The target was a gamma-glutamylcyclotransferase from Cytophagales.

Target sequence: MKKQANYLFVYGTLMRGFNNPFAATLRKHSSFAGLGHFTGELYRISWYPGALYLPKSTTSVHGEVYKLIHFETLIEQLDLYEEIDSNEAQSLYIRREVPVMTERQEVISCWTYLYNQPVLAADLIPSGRFTA

Starting nanobody (VHH), numbered sequentially along the chain: QVQLVESGGGVVQAGGSLRLSCAASGSDYRIRPAAWYRQAPGNVRRLVAAIFVRFNFVNYEDSVRGRFTISRDNAENTVSLQMNSLKPEDTAIYYCNVLLRNRITKPYLDSWGQGTQVTVSS

In silico complex, binder last:
């Protein structure tokens, strides 16, 4: 059984400064490990964003890294999915590991939720940083 | 093709309660992320409450936190907004916004209700 530390990268409404109940749950079951970014593009989908992992992009998605204390319990809640989708590949988001560059210039493999539907170029957030 | 049916608006005195409902027509559509927005006269439409199932995420505008509760009913394909301790400042047209998934054809559809008036008298 795997016992190593697991990290989560969040770039949307789970970040600090957003008032939501699940962000409190996240923080109860994790510790803030710093800021970071991965190579990709960030889009404003609606009141929520979506990111693409694009390892050859010149742009980055910026966010927060959390070290998960109770990975299986927390990730199960994060992955909660309505059974009307029988195929994860058709979901709105998919969970993947991506290499995140931290402000301390370390690369940490982090879980993150990547957007899994078409995007519109006009919805690109050029800064790669989501704000309310 | 698909229709959103909003209900539950009306006139209520301050301190009262209302429950807004937004239901998607058609057995082939499922509500995914859903939100309620409101627009007071002379103002822009603003997010009031949102629910996002995959992340078990619920978010509220600060002015309604503790008074409003958004919920979703998968069996009825409905999203609701329970509004308690209503204030005159809550007077607005309320719109539901949902992302619908067609289970057969598979595209997502961003859809808005027609708006329902909520008036809170002092």
């Amino acid at each position: 059984m795997k016992k190593q530390a697991n990290y989560l990268f969040v770039y949307g409404t789970l970040m600090r400064g957003f008032n939501n109940p699940f962000a409190a749950t996240l923080r109860k079951h994790s510790s803030f490990a710093g800021l970071g970014h991965f190579t990709g593009e960030l889009y404003r989908i609606s009141w929520y964003p979506g990111a693409l992992y694009l390892p050859k992009s010149t742009t980055s998605v910026h966010g927060e890294v959390y070290k998960l204390i109770h990975f299986e319990t927390l990730i199960e809640q994060l992955d909660l999915y309505e059974e009307i989708d029988s195929n994860e590949a058709q979901s709105l988001y998919i969970r993947r590991e991506v290499p995140v560059m931290t402000e301390r210039q370390e690369v940490i493999s982090c879980w993150t939720y990547l957007y899994n539907q078409p995007v519109l170029a006009a919805d690109l957030i050029p800064s790669g940083r989501f704000t309310a | 093709q698909v229709q959103l049916v909003e209900s539950g608006g009306g006139v209520v005195q301050a301190g009262g309660s209302l429950r807004l409902s937004c239901a998607a027509s058609g057995s082939d559509y499922r509500i995914r992320p859903a939100a309620w927005y409101r627009q007071a006269p002379g103002n822009v439409r603003r997010l009031v409450a949102a629910i996002f199932v995959r992340f078990n995420f619920v978010n509220y505008e600060d002015s309604v936190r503790g008074r409003f509760t958004i919920s979703r009913d998968n069996a009825e394909n409905t999203v609701s907004l329970q509004m308690n301790s209503l204030k005159p400042e809550d007077t607005a047209i309320y719109y539901c916004n949902v992302l619908l998934r067609n289970r057969i054809t598979k595209p997502y559809l961003d859809s808005w209700g027609q708006g329902t008036q909520v008036t809170v008298s002092s």

Every structure and binding outcome described here was predicted by computation, and none was measured.

The first design changed the binder's CDR2 with Phe52Asp, which appeared to impair predicted binding. Neither the starting nanobody nor the variant could be placed reliably on the target, so the comparison was uncertain and no contacts could explain it. The starting sequence remained the baseline.

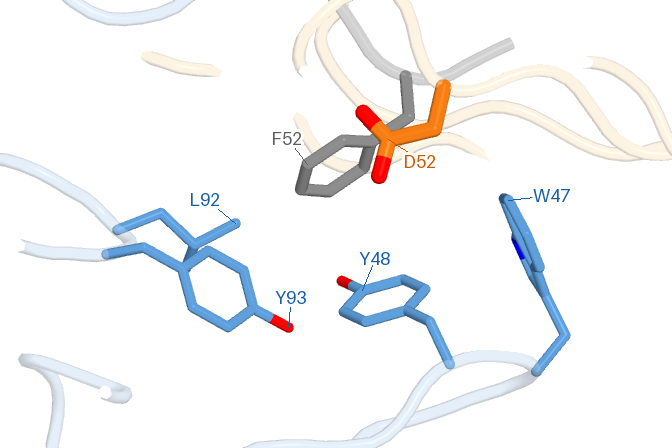
Phe52Asp is shown with target Trp47, Tyr48, Leu92 and Tyr93, with the old side chain in gray, the new one in orange and target residues in blue. In every panel, a dashed line is a polar contact in that particular model; the text follows the consensus of the predictions, so the two can differ.

Relative to the baseline, Pro33Lys in CDR1 made the nanobody a better predicted binder. With proline the complex had no dependable arrangement, whereas Lys33 lay against target Trp47 and Tyr48. Lysine's long hydrocarbon stem can rest on aromatic rings, and removing proline also frees the backbone, so either effect may have helped. This design became the baseline.

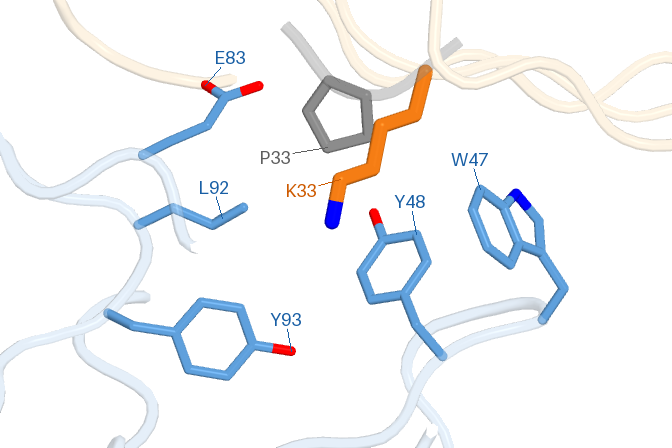
Pro33Lys is shown with target Trp47, Tyr48, Glu83 and Leu92.

The CDR3 change Arg101Asn was predicted to be unfavorable. Arg101 had formed a salt bridge with target Asp85 and a hydrogen bond to the backbone of target Gln90. The shorter, neutral asparagine made no lasting contact, and binder Lys106 also came away from Gln90. Arginine may have been helping to hold this part of the loop against the target, and it was retained.

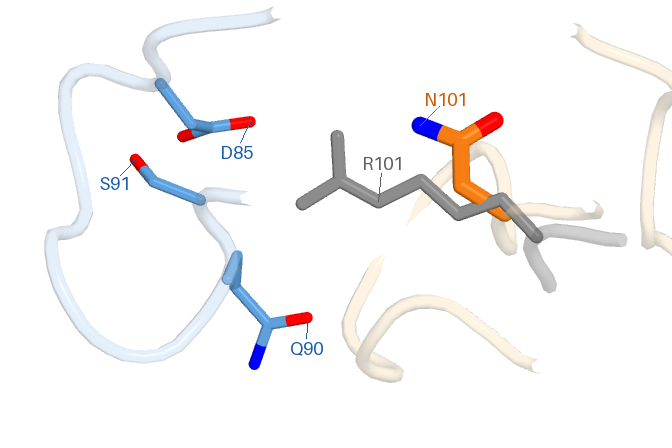
Arg101Asn is shown with target Asp85, Gln90 and Ser91.

With Tyr108Asn, also in CDR3, modelled binding dropped sharply. Tyr108 had hydrogen-bonded to target Glu83 while resting against target Leu92 and Gln117; with asparagine, the binder no longer had a well-defined position. A small amide cannot cover the same surface as an aromatic ring, which suggested that bulk mattered here. The baseline stood.

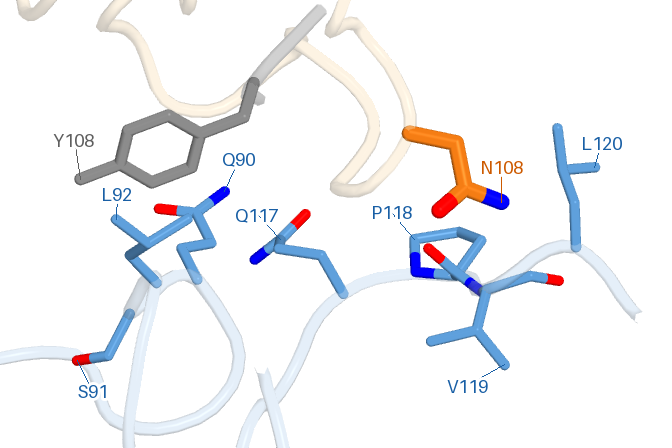
Tyr108Asn is shown overlaid on the earlier design's pose, with target Gln90, Leu92 and Gln117.

Given the paired CDR3 changes Lys106Arg and Pro107Glu, the next design was expected to surpass the baseline. Lys106 had simply leaned on target Gln90. Arg106 kept that contact and added a hydrogen bond to Gln90 and a salt bridge with target Asp85, as suits a broad, charged group with several hydrogen-bond donors. Neither proline nor glutamate at 107 touched the target consistently. The new contacts belonged to arginine, but replacing proline could have reshaped the loop, so neither change could take the credit alone. Both were carried forward.

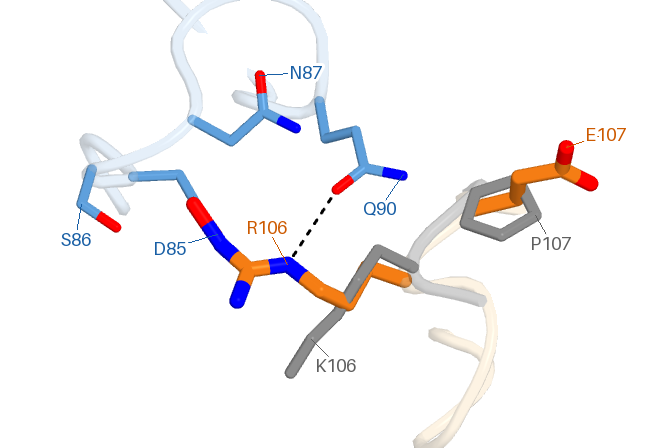
Lys106Arg and Pro107Glu are shown with target Asp85, Asn87 and Gln90.

Once Arg101Ser was introduced, the predicted interaction weakened greatly. In place of arginine's links to target Asp85 and the Gln90 backbone, the serine design had no reliable binding arrangement at all. Having Arg106 beside the same aspartate was apparently not enough to compensate in this setting. Arg101 stayed.

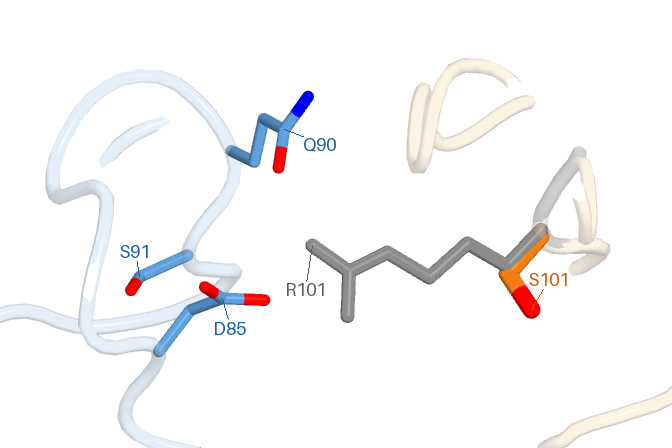
Arg101Ser is shown with target Asp85, Gln90 and Ser91.

Tyr108Trp appeared to improve binding in the model. Tryptophan gave up tyrosine's hydrogen bond to target Glu83 but lay against that residue, as well as Leu92 and Gln117, and hydrogen-bonded to the target's Gln90 backbone. Elsewhere, binder Arg54 gained a salt bridge with Glu83, and binder Thr105 lost its backbone hydrogen bond to Gln90. Together with the asparagine result, this suggested that a broad aromatic surface mattered more at 108 than the tyrosine hydroxyl. Trp108 joined the baseline.

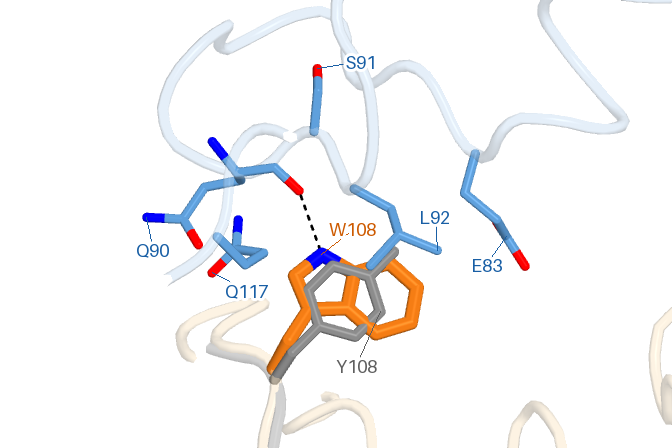
Tyr108Trp is shown with target Glu83, Gln90, Leu92 and Gln117.

Against that baseline, Arg101Tyr made the nanobody a much poorer predicted binder. Tyrosine still reached target Asp85, but through a neutral hydrogen bond rather than a salt bridge, and the bond to the target's Gln90 backbone disappeared. A rigid ring may have fitted this polar spot badly even though its tip found a partner. The change was dropped.

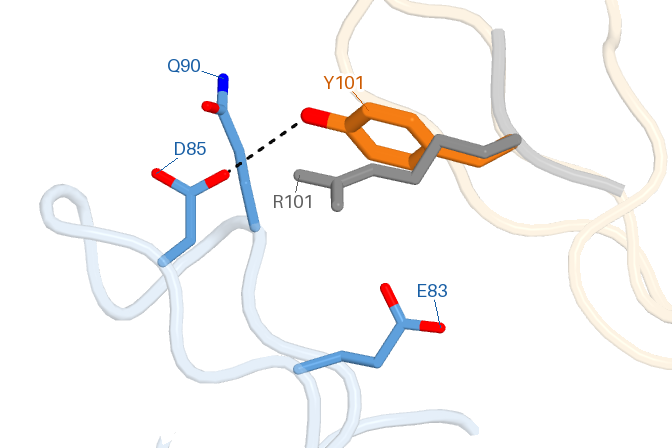
Arg101Tyr is shown with target Glu83, Asp85 and Gln90.

Asp110Leu, toward the end of CDR3, was computed to be favorable. Aspartate had made no persistent contact, while leucine settled against target Ile45. Replacing a charged group with a nonpolar one next to an isoleucine plausibly extended the hydrophobic part of the interface. Leu110 was kept.

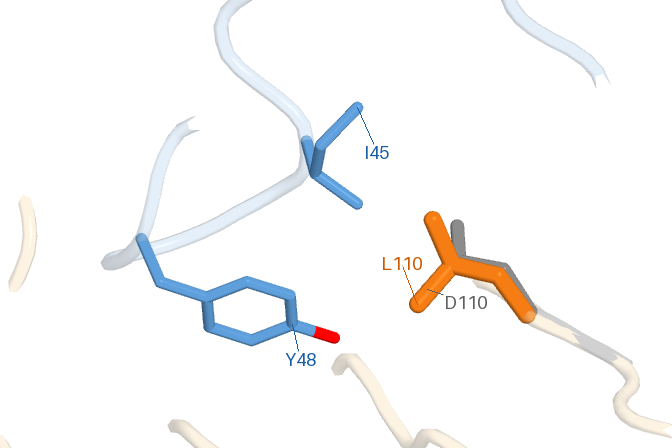
Asp110Leu is shown with target Ile45 and Tyr48.

When Phe52Asp was tried on this baseline, predicted binding rose. Phe52 had touched target Trp47, Tyr81 and Glu83, and aspartate kept only the Trp47 contact. Its neighbors in the binder shifted, however: Arg54 came to rest against Glu83, and Phe57 left target Asn19 and gained contact with Trp47 and Tyr81. Removing one ring may have made room for another to sit better. The same change had fared worse in the starting nanobody, which had no settled pose, so its value seemed to depend on the surrounding interface. Asp52 was carried forward.

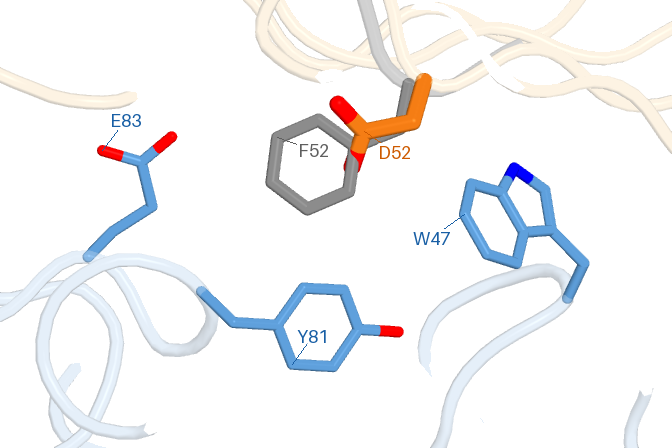
Phe52Asp is shown with target Trp47, Tyr81 and Glu83.

Given Arg101His, the design was expected to roughly equal the baseline. Arginine's salt bridge with target Asp85 was lost, and histidine made no stable contact in its place. The contacts did not explain why this was tolerated when asparagine, serine and tyrosine had not been. By then Arg101 no longer bonded to the target's Gln90 backbone, and the interface had grown elsewhere, so the binder may have depended less on this position. With no gain, Arg101 remained.

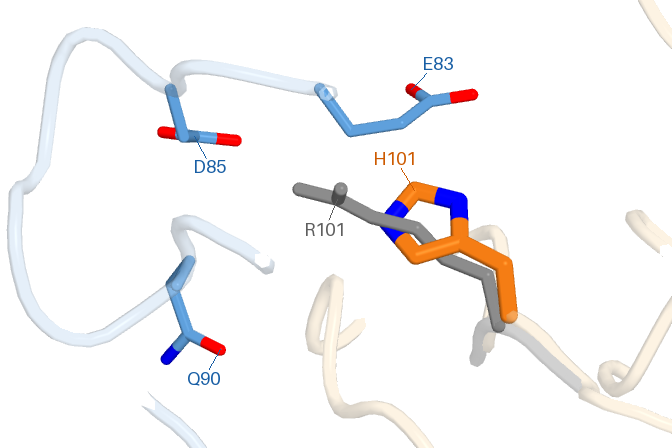
Arg101His is shown with target Glu83, Asp85 and Gln90.

Once Phe55Val was introduced in CDR2, the modelled interaction weakened. Phe55 had spanned the target's helical residues Phe22, Leu80 and Tyr81, and the smaller valine no longer reached Leu80. Binder Phe57 lost Tyr81 and touched target Asn19 again, while binder Asn59 lost its hydrogen bond to the Asn19 backbone. A new hydrogen bond from binder Arg54 to the Leu80 backbone did not make up the difference. This hydrophobic patch seemed to need the larger side chain, and Phe55 was retained.

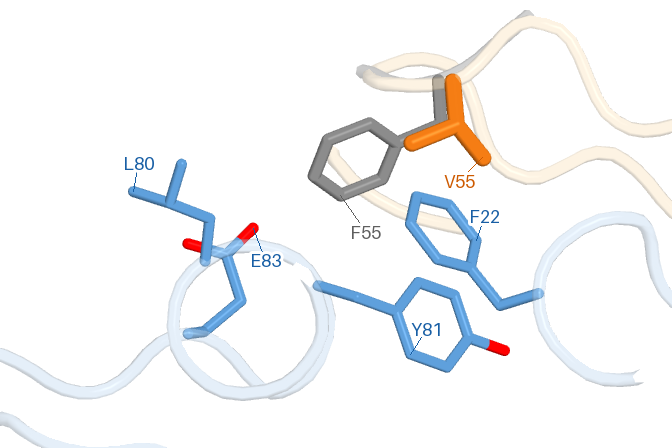
Phe55Val is shown with target Phe22, Leu80, Tyr81 and Glu83.

Asp52Glu appeared to have little effect on predicted binding. Glutamate kept the contact with target Trp47 but brought its negative charge close to target Glu83. Binder Phe57 lost contact with Trp47, while binder Asn59 gained a hydrogen bond to target Asn19. These gains and losses may have cancelled, and the baseline kept Asp52.

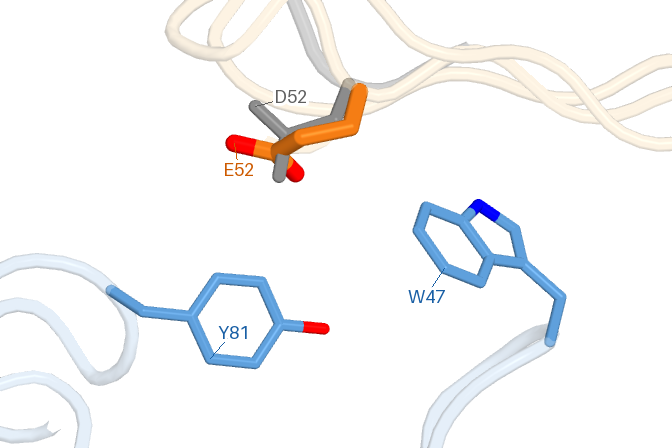
Asp52Glu is shown with target Trp47 and Tyr81.

Relative to the baseline, Glu107Gln in CDR3 gave an essentially equivalent predicted binder. In the baseline as it then stood, Glu107 hydrogen-bonded through its backbone to target Gln90. Glutamine only grazed that residue, and binder Asn59 gained a hydrogen bond to target Asn19. The negative charge at 107 therefore seemed to contribute little. The change was not adopted.

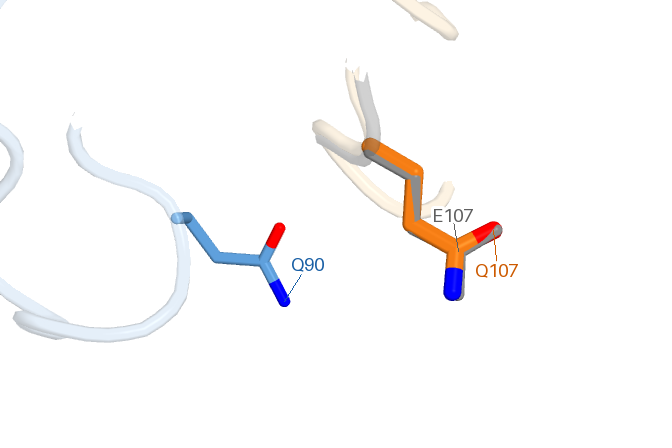
Glu107Gln is shown with target Gln90.

The CDR3 change Leu99Trp was predicted to be strongly unfavorable. Leucine had touched target Leu92, whereas tryptophan also reached target Ile45, Tyr48 and Tyr115 and hydrogen-bonded to Tyr48. Binder Lys33 gained a salt bridge with target Glu83 and a contact with Leu92, but binder Leu110 lost its hold on Ile45. The added contacts gave no warning of so large a decline. One possibility was that the bulky ring crowded the interface and displaced better-fitting neighbors. Leu99 stayed.

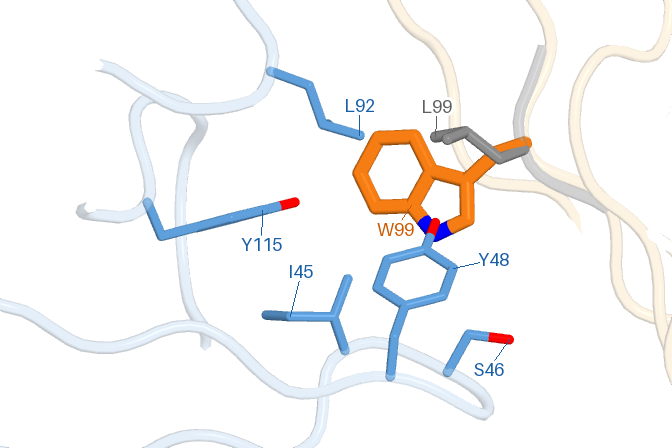
Leu99Trp is shown with target Ile45, Tyr48, Leu92 and Tyr115.

With Thr105Val in CDR3, modelled binding stayed about level. Both threonine and the similarly shaped valine only brushed target Gln90, so the hydroxyl seemed dispensable. Binder Glu107 lost its backbone hydrogen bond to Gln90 without a clear penalty. The baseline kept Thr105.

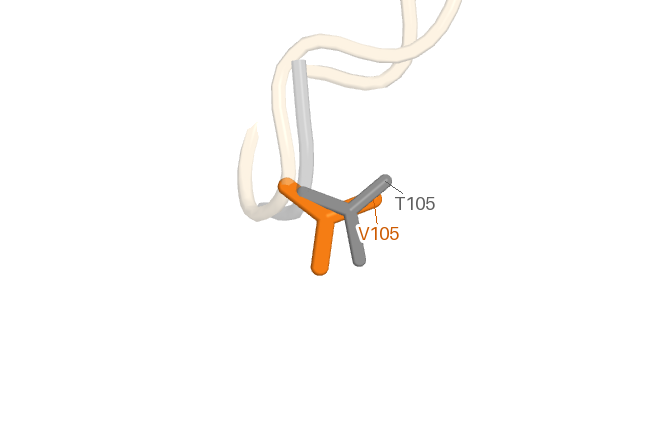
Thr105Val is shown with no target residue near enough to be drawn.

The best design overall carried Pro33Lys, Phe52Asp, Lys106Arg, Pro107Glu, Tyr108Trp and Asp110Leu. It was predicted to bind far better than the starting nanobody, and its interface was modelled with confidence.

Final sequence: QVQLVESGGGVVQAGGSLRLSCAASGSDYRIRKAAWYRQAPGNVRRLVAAIDVRFNFVNYEDSVRGRFTISRDNAENTVSLQMNSLKPEDTAIYYCNVLLRNRITREWLLSWGQGTQVTVSS

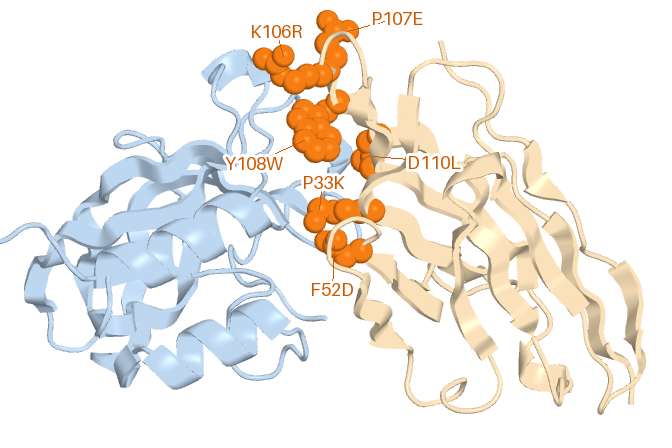
The whole final complex is shown with the target in pale blue, the binder in pale orange and the side chains that differ from the start as orange spheres.

The predictions favored a binder that enclosed the target's Ser46, Trp47 and Tyr48 loop. Binder Lys33 lay along Trp47 and Tyr48, while Ala34, Leu47, Ala50, Asp52 and Phe57 gathered around Trp47, and Tyr37 and Asn97 hydrogen-bonded to Ser46. Of these positions, only 33 and 52 were varied. Lysine was preferred to proline at 33, and once the pose was established, aspartate was preferred to phenylalanine at 52, with glutamate doing about as well.

On the target's nonpolar surfaces, the models favored side chains matched in size to each patch: phenylalanine at binder position 55 for target Phe22, Leu80 and Tyr81, tryptophan at 108 for Leu92 and Gln117, leucine at 99 for Leu92, and leucine at 110 for Ile45. The acidic target residues were met by arginines, with binder Arg32 and Arg54 at Glu83 and binder Arg101 and Arg106 at Asp85. Arginine was the safest choice at 101, although histidine matched it in the mature interface, and positions 105 and 107 tolerated conservative changes.

The predictions argued against shrinking the aromatic side chains at binder positions 55 and 108, putting asparagine, serine or tyrosine at 101, and enlarging Leu99 to tryptophan, however much extra contact that seemed to offer.